# A nanobody against a Chitinophaga DUF721 protein

The target is a DUF721 domain-containing protein from Chitinophaga, possibly just one domain of it. Its binding site is largely helical and mixes hydrophobic side chains with charged ones.

Target sequence: MGDALRDYLNKSRLKPRLLEVKVQENWEQLMGKTIARYTQSIALIDGKLIITTAVGPLKQELMYSKDKILKLVNEMLEEPAIREVIIK

Starting nanobody: QVQLVESGGGLVQAGGSLRLSCAASGRTSALDVTGWFRQAPGKEREFVAAINLSDGSTYYADSVKGRFTISRDNAKNTVYLQMNSLKPEDTAVYYCAAELFLFGTPSNPEDYDYWGQGTQVTVSS

Computed backbone of the complex, before any changes:
């Protein structure tokens, strides 16, 4: 496997997954104990950070905090990886 | 991460005043709330006061309303607790604490993400 092909495969497949894992691993430090405790899942898909929770009041709080969440995640990642926060 | 350092504790006569400071460092722009809790020997930690750092809303335990005032200086990343008309029952270790995202009211210590190491306040009769 040539170096150019390996670099392409790593960048196109690994970087989005590595960023997603970094967000998942740091979720409690980013968002605090309460939000982390009630977060069912976190996904990063095509610049969208998808946060899933079954707790209605938490959904509402997260919706009001989307700009703060976007700022905190992109600061932790040290790049503008997230363009949008979606609460499910 | 956030580090919190309390200062201003000490020994004071009943009826006197003290001002506690809580200096925050690190990711301070991520904080929604800074609050004060206290713990006397043999007692559980109890809520004293809190301030929402974005809108300035303040919250007080009934036992300190009218005597204590919480305030902030966002430029210095510092929150103050002005304690007036101190009573011997105010004797405790006072802890500064911070919450990244406010959920409900700020009186539950389990919702706070960062804690200082505490400063002793002793009110002599």
């Amino acid at each position: 496997m040539g170096d150019a092909l390996r670099d392409y495969l790593n960048k196109s497949r690994l970087k989005p997954r590595l960023l997603e894992v970094k967000v998942q691993e740091n979720w409690e430090q980013l968002m605090g104990k309460t939000i982390a405790r009630y977060t069912q899942s976190i996904a990063l898909i095509d610049g969208k950070l998808i946060i899933t929770t079954a707790v209605g009041p938490l959904k509402q709080e997260l919706m009001y905090s989307k700009d703060k969440i976007l700022k905190l995640v992109n600061e932790m990642l040290e790049e503008p990886a997230i363009r949008e926060v979606i609460i499910k | 991460q956030v580090q919190l350092v309390e200062s201003g504790g000490g020994l004071v006569q009943a009826g006197g005043s003290l001002r506690l400071s809580c200096a925050a460092s690190g990711r301070t722009s991520a904080l929604d709330v800074t609050g004060w809790f206290r713990q006397a020997p043999g007692k559980e930690r109890e809520f004293v006061a809190a301030i929402n750092l974005s809108d300035g809303s303040t919250y007080y335990a009934d036992s300190v309303k009218g005597r204590f005032t919480i305030s902030r200086d966002n430029a210095k990343n510092t929150v103050y607790l002005q304690m007036n008309s101190l009573k011997p029952e105010d004797t405790a270790v006072y802890y500064c604490a911070a919450e990244l995202f406010l959920f409900g009211t700020p009186s539950n210590p389990e919702d706070y993400d960062y804690w200082g190491q505490g400063t002793q306040v002793t009110v002599s009769s």

All structures and binding effects here are computed and would need experiments to confirm them. Numbering runs sequentially along each chain, with no antibody scheme. Edits are always in the binder, and each mutant is built on and compared with the reference, the best design so far.

## The CDR loops around target Lys68

Q: Would you keep or drop the mutant combining Phe101Val and Tyr112Lys?

A: Drop it; predicted binding suffers badly. In the reference, CDR3's Phe101 lies against target Met31, Ile35, Ser65, Lys68, Ile69 and Leu72, while binder Tyr112 makes a backbone hydrogen bond with target Lys33. The mutant has no reliable pose. Valine may be too small for that patch, but either edit could be responsible.

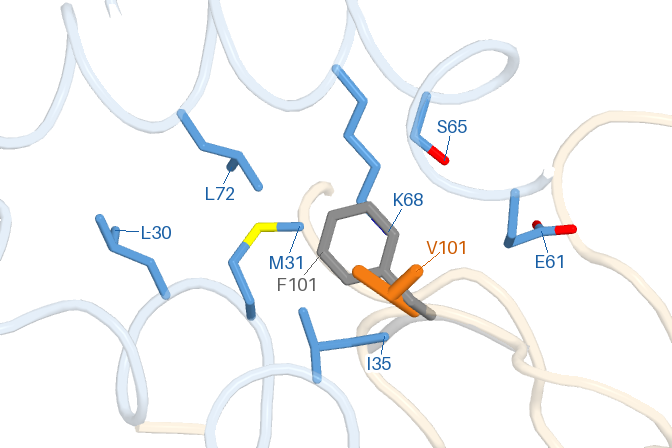
Phe101Val near target Met31, Ile35 and Lys68, with the old side chain gray, the new one orange and target residues blue. The close-ups each come from a single predicted structure, whose polar contacts are dashed; the description keeps to bonds found in a majority of the models.

Q: Do Asp32Glu and Leu100Asn together do anything to binding?

A: Not really; they are predicted to be about neutral. CDR1's Asp32 forms a salt bridge with target Lys68, whereas the longer glutamate sits near like-charged target Glu61. Binder Asn100 keeps the backbone hydrogen bond to target Lys68 and trades target Met31 for Leu72. Backbone bonds to target Lys33 also disappear, so the contacts leave the tie unexplained. The reference stays.

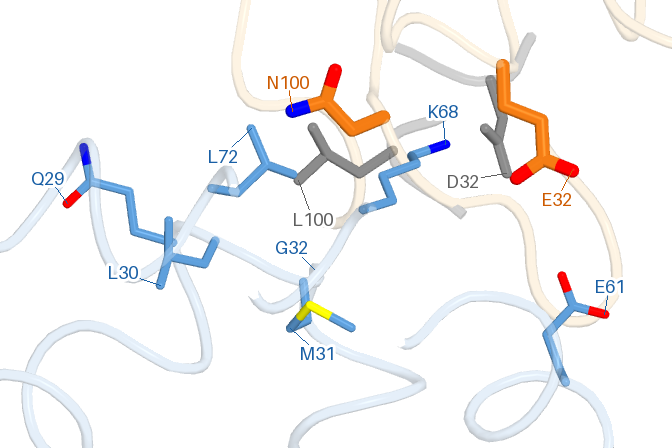
Leu100Asn and Asp32Glu near target Met31, Glu61, Lys68 and Leu72.

Q: What is your verdict on Thr34Met with Glu99Met: tighter, looser or the same?

A: Tighter, by prediction, and this becomes the reference. Neither binder position, in CDR1 and CDR3 respectively, touches the target steadily before or after. The methionines might support the loops from within, but the contacts cannot tell us, or say which edit matters.

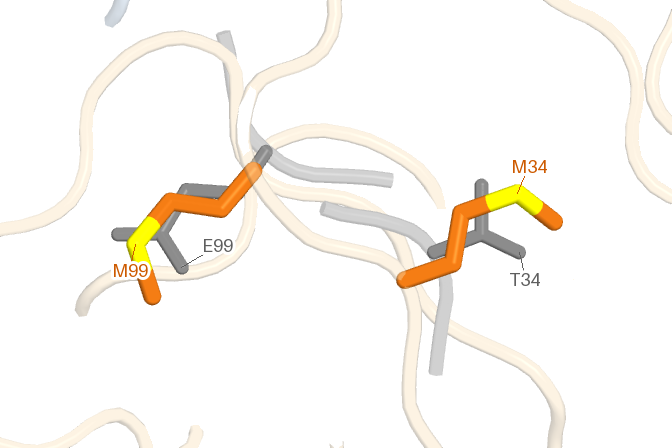
Thr34Met and Glu99Met, with no target residue close enough to draw.

Q: Suppose we can only afford mutants that improve binding. Does Asp32Phe qualify?

A: It doesn't; predicted binding falls steeply. Phenylalanine cannot form the salt bridge to target Lys68, and no dependable pose emerges. Since the glutamate mutant tolerates losing that bridge, a bulky ring in a charged spot is probably part of the problem.

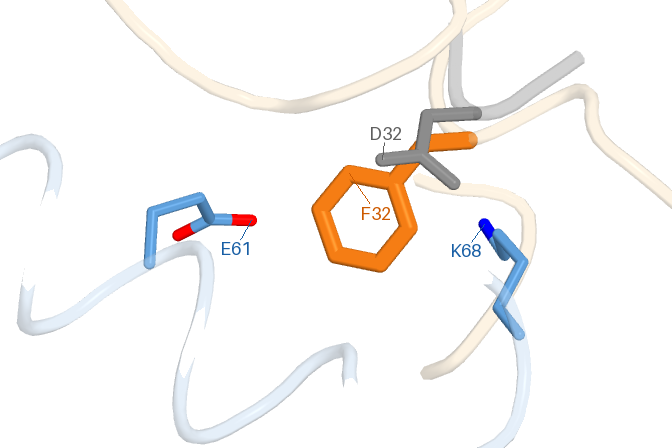
Asp32Phe beside target Glu61 and Lys68.

Q: In the model, do Leu100Tyr and Tyr112Trp tighten or loosen the complex?

A: They loosen the modelled complex. Binder Tyr100 retains the backbone bond to target Lys68 but rests on target Leu30 instead of Met31. Binder Trp112 only grazes target Lys33, losing the backbone bond there. Binder Asp32 also loses its salt bridge and Phe103 its contact with target Glu61, suggesting that the larger rings displace their neighbours.

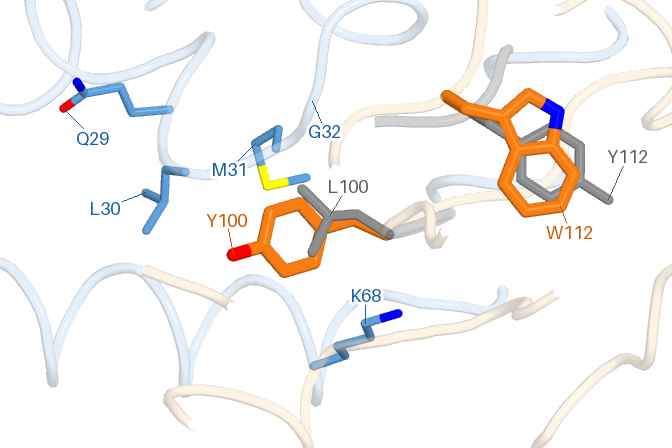
Leu100Tyr and Tyr112Trp near target Leu30, Met31 and Lys68.

## The hydrophobic side chains of CDR3

Q: Is Phe103Met likely to compromise the binder's hold?

A: Unlikely; the predicted hold is about the same, so the reference stands. Binder Phe103 touches target Thr34, Ile35, Leu58 and Glu61. Methionine keeps only Ile35 and Glu61, and binder Asp111 loses its hydrogen bond to target Thr34. A flexible hydrophobic chain apparently suffices here.

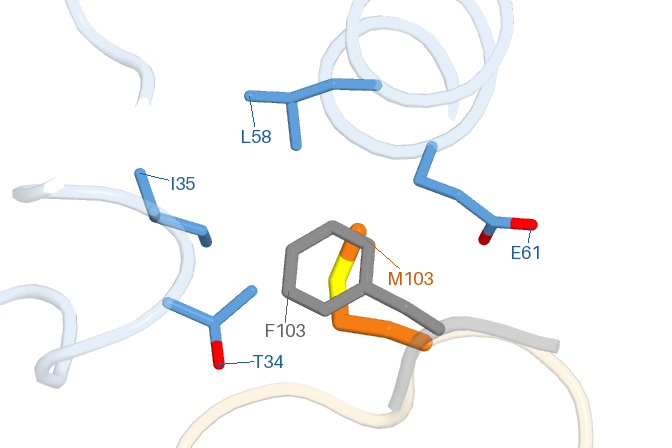
Phe103Met among target Thr34, Ile35, Leu58 and Glu61.

Q: Keep or drop Phe101Trp with Asp111Glu?

A: Drop it; computed binding is far weaker. Binder Trp101 covers most of the old patch and adds a hydrogen bond to the backbone of target Met31, but loses target Leu72. Binder Glu111 merely brushes target Lys33, without aspartate's bond to target Thr34. Either larger side chain may fit poorly.

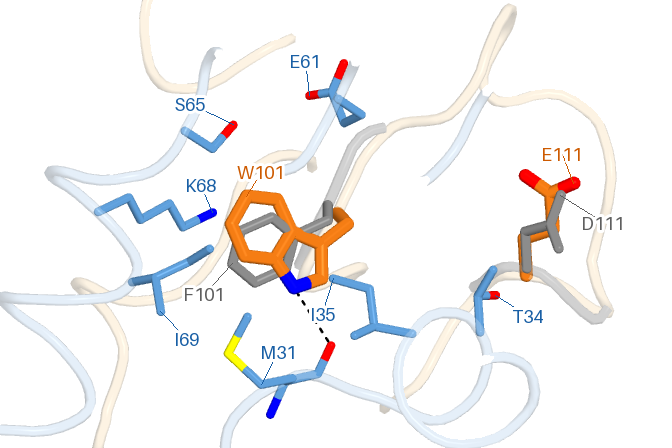
Phe101Trp and Asp111Glu near target Met31, Thr34, Ile35 and Lys68.

Q: Does Phe101Leu affect binding at all?

A: Yes, it is predicted to weaken it greatly. The ring's broad contact, from target Met31 to Leu72, gives way to an uncertain pose. Leucine is hydrophobic too, so size and flatness seem to count.

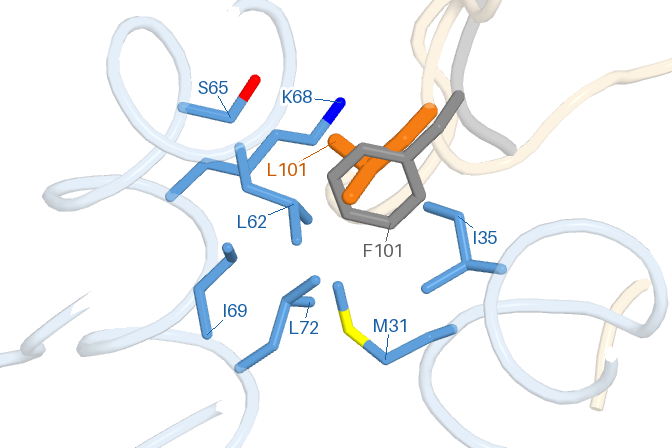
Phe101Leu among target Met31, Ile35, Ile69 and Leu72.

Q: Tighter, looser or the same with Phe101Asp?

A: Much looser, the model predicts, and it cannot place the binder reliably. Target Lys68 might look like a partner for an acid, but burying a charge against target Met31, Ile35 and Ile69 is likely costly.

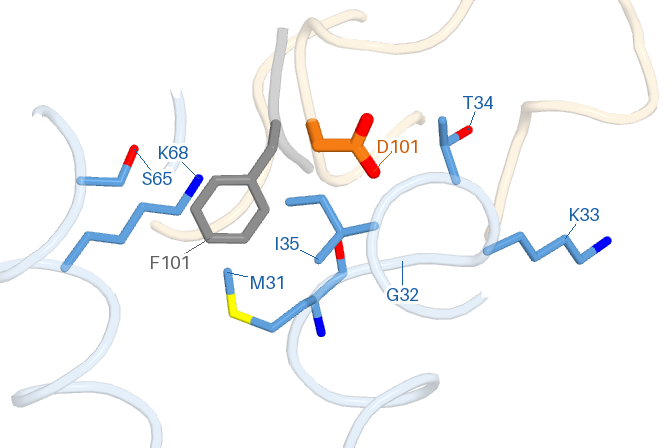
Phe101Asp near target Met31, Ile35 and Lys68.

Q: If only improvements earn a place, does Phe103Leu qualify?

A: It qualifies; predicted binding rises, and it becomes the reference. Leucine keeps target Thr34, Ile35 and Glu61 while giving up Leu58. It may sit more comfortably in this pose, though the contacts alone do not explain the gain.

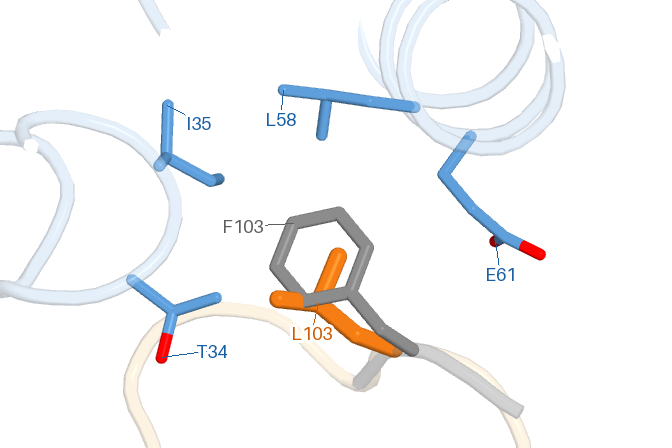
Phe103Leu among target Thr34, Ile35, Leu58 and Glu61.

Q: Does Phe101Ile tighten or loosen the modelled complex?

A: It loosens it sharply in the model, leaving no trustworthy pose. Isoleucine branches close to the backbone and presumably cannot span target Met31, Ile69 and Leu72 as the ring does.

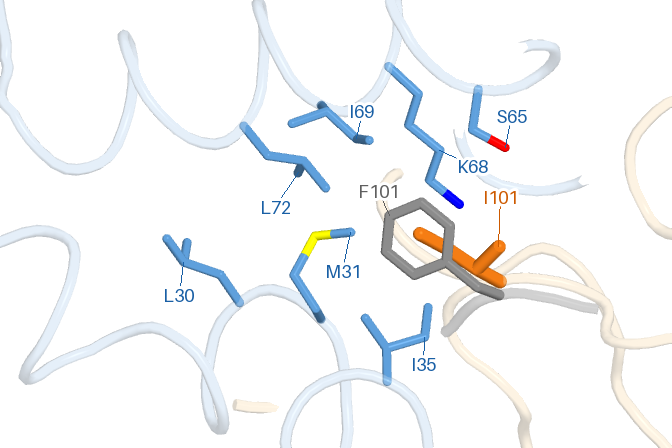
Phe101Ile among target Met31, Ile35, Ile69 and Leu72.

## CDR1 and its CDR3 neighbours

Q: Would Ala30Val compromise the hold?

A: Yes, the predicted hold weakens. Both residues at this CDR1 position touch target Leu72 and make a backbone bond to target Lys68. Elsewhere, binder Arg27 gains a salt bridge to target Glu75, while binder Gln1 loses its hydrogen bond to target Gln29. Valine's bulk may nudge the loop, but the cause is unclear.

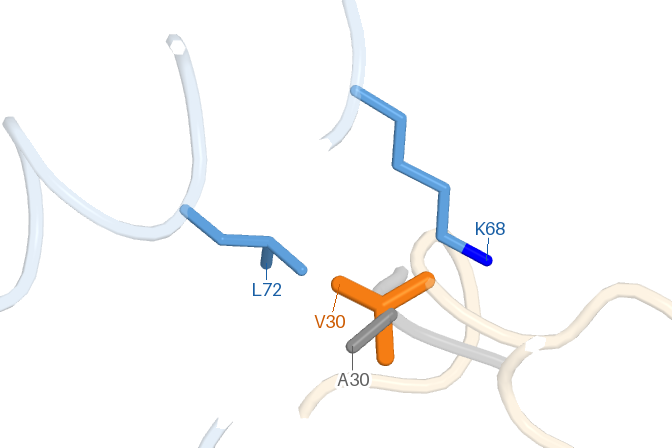
Ala30Val beside target Lys68 and Leu72.

Q: Would you keep Asp32Asn with Tyr112His?

A: Drop it; predicted binding deteriorates severely, and the pose is unresolved. Asparagine has aspartate's shape without the charge that attracts target Lys68. Binder Tyr112 by now only skims target Lys33, which makes the lost charge a plausible cause, although the edits are not separated.

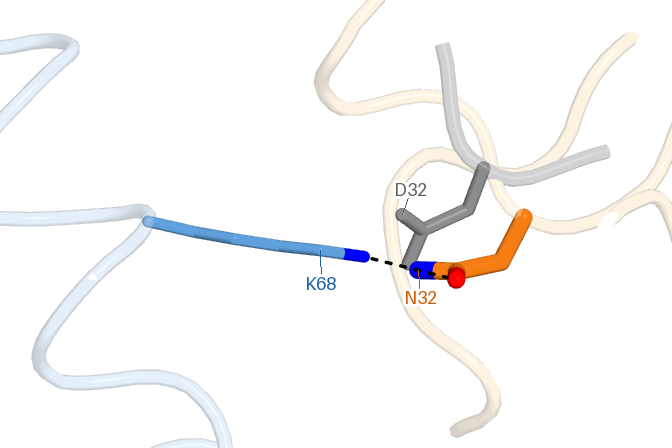
Asp32Asn beside target Lys68.

Q: Does Phe101Gln do anything to binding?

A: Yes, computed binding weakens drastically, with no convincing pose. A flexible polar amide is probably a poor substitute for a ring against target Met31, Ile35 and Leu72.

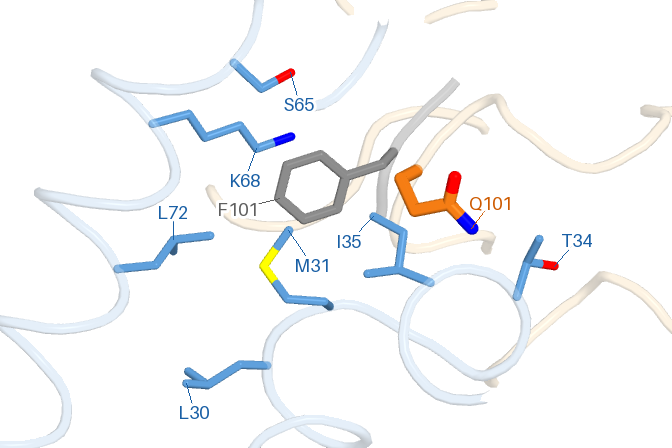
Phe101Gln near target Met31, Ile35, Lys68 and Leu72.

Q: What is your verdict on Leu100Arg?

A: Far looser, by prediction. Arginine keeps the backbone bond to target Lys68, moves from target Met31 to Leu30, and hydrogen-bonds to the backbone of target Gln29 and Leu30. However, binder Gln1 loses its bond to target Gln29, and binder Asp113 its bond to target Lys33. A long, charged side chain may disturb more than its new bonds repay.

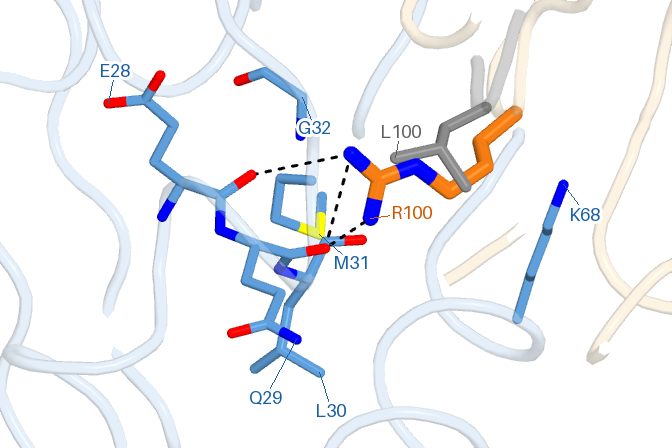
Leu100Arg near target Gln29, Leu30, Met31 and Lys68.

## The edges of the site

Q: On a budget for improvements only, does Asp113Asn qualify?

A: It qualifies; predicted binding goes up, giving a new reference. This CDR3 residue switches its hydrogen bonding from the backbone of target Lys33 to that of Gln29 and Leu30. Unlike a charged aspartate, asparagine can donate to backbone carbonyls, which may explain the gain.

The surroundings shift too. Binder Leu100 trades target Met31 for Leu72, and binder Phe101 trades target Ile35 for Leu30. Binder Arg27 gains a salt bridge to target Glu75, while binder Gln1 releases target Gln29.

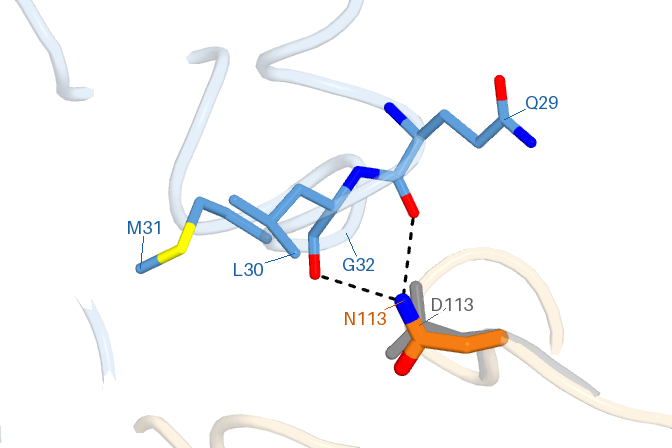
Asp113Asn near target Gln29 and Leu30, with the old binder laid onto the new pose.

Q: Do Arg27Asn and Leu103Phe tighten or loosen the complex?

A: They tighten the modelled complex, and both carry forward. CDR1's Arg27 pairs with target Glu75 but also lies near like-charged target Lys71; asparagine gives up both and just brushes target Leu72. Binder Leu103 now touches only target Ile35 and Leu58, whereas the restored phenylalanine adds target Tyr38, Val55, Pro57 and Glu61. The shifted pose may suit a ring better than before, but neither edit can claim the gain alone.

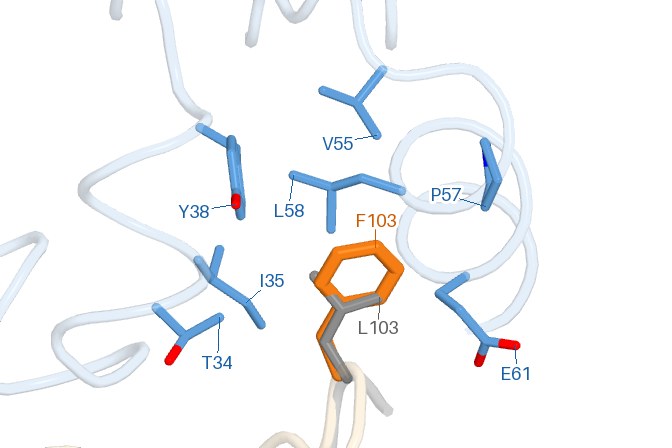
Leu103Phe among target Ile35, Tyr38, Val55, Pro57, Leu58 and Glu61.

Q: Would Glu110Arg compromise the hold?

A: Unlikely; the predicted hold hardly changes, and the reference remains. CDR3's salt bridge to target Lys33 becomes a meeting of like charges, yet the packing and the backbone-to-backbone hydrogen bond survive. These seem to matter more than charge here.

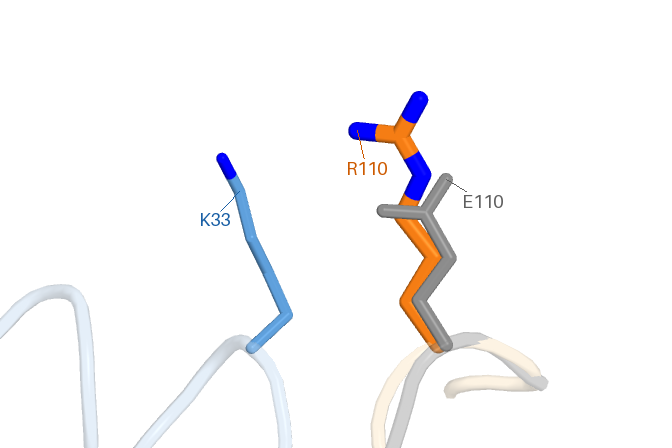
Glu110Arg beside target Lys33.

Q: Keep or drop Phe103Val with Asp111Gln?

A: Drop it; predicted binding suffers greatly. Binder Val103 reaches only target Ile35 and Glu61. Binder Gln111 scarcely meets target Thr34, losing aspartate's hydrogen bonds to that side chain and to the backbone of target Lys33 and Thr34. Binder Glu110 also loses its salt bridge, and Phe101 shifts from target Leu30 to Ile35. Both lost packing and lost bonds could contribute.

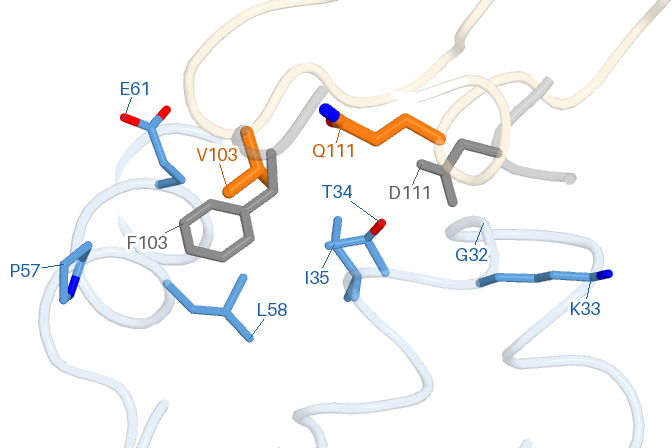
Phe103Val and Asp111Gln near target Lys33, Thr34, Ile35 and Glu61.

## What this target wants

The best design carries Arg27Asn, Thr34Met, Glu99Met and Asp113Asn. It is predicted to bind far better than the start, with a confidently modelled interface.

Final nanobody: QVQLVESGGGLVQAGGSLRLSCAASGNTSALDVMGWFRQAPGKEREFVAAINLSDGSTYYADSVKGRFTISRDNAKNTVYLQMNSLKPEDTAVYYCAAMLFLFGTPSNPEDYNYWGQGTQVTVSS

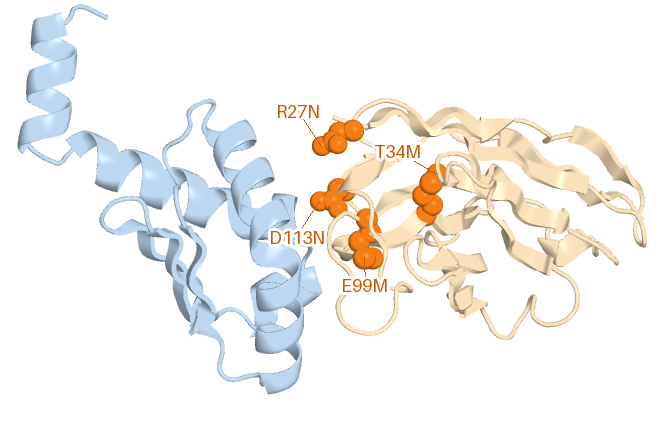
The final complex, with the target pale blue, the binder pale orange and side chains that differ from the start as orange spheres.

The predictions favor phenylalanine at binder position 101, against the hydrophobic patch around target Met31, Ile69 and Leu72. Every mutant replacing it fares far worse. Binder position 103 is more forgiving, accepting leucine or methionine, though phenylalanine reaches furthest across target Tyr38, Val55 and Pro57 in the final pose.

Around target Lys68, they favor an acid at binder position 32, alanine at 30 and a modest side chain such as leucine at 100. Along target Gln29 to Thr34, they favor short hydrogen-bonding residues, binder Asp111 and Asn113, while the charge at 110 matters little. The binder's Met34, Met99 and Asn27 are worth retaining, although each is tested only alongside another edit.

The models argue against replacing binder Phe101, removing the charge at 32, adding bulk at 30 or 100 and, less certainly, lengthening Asp111.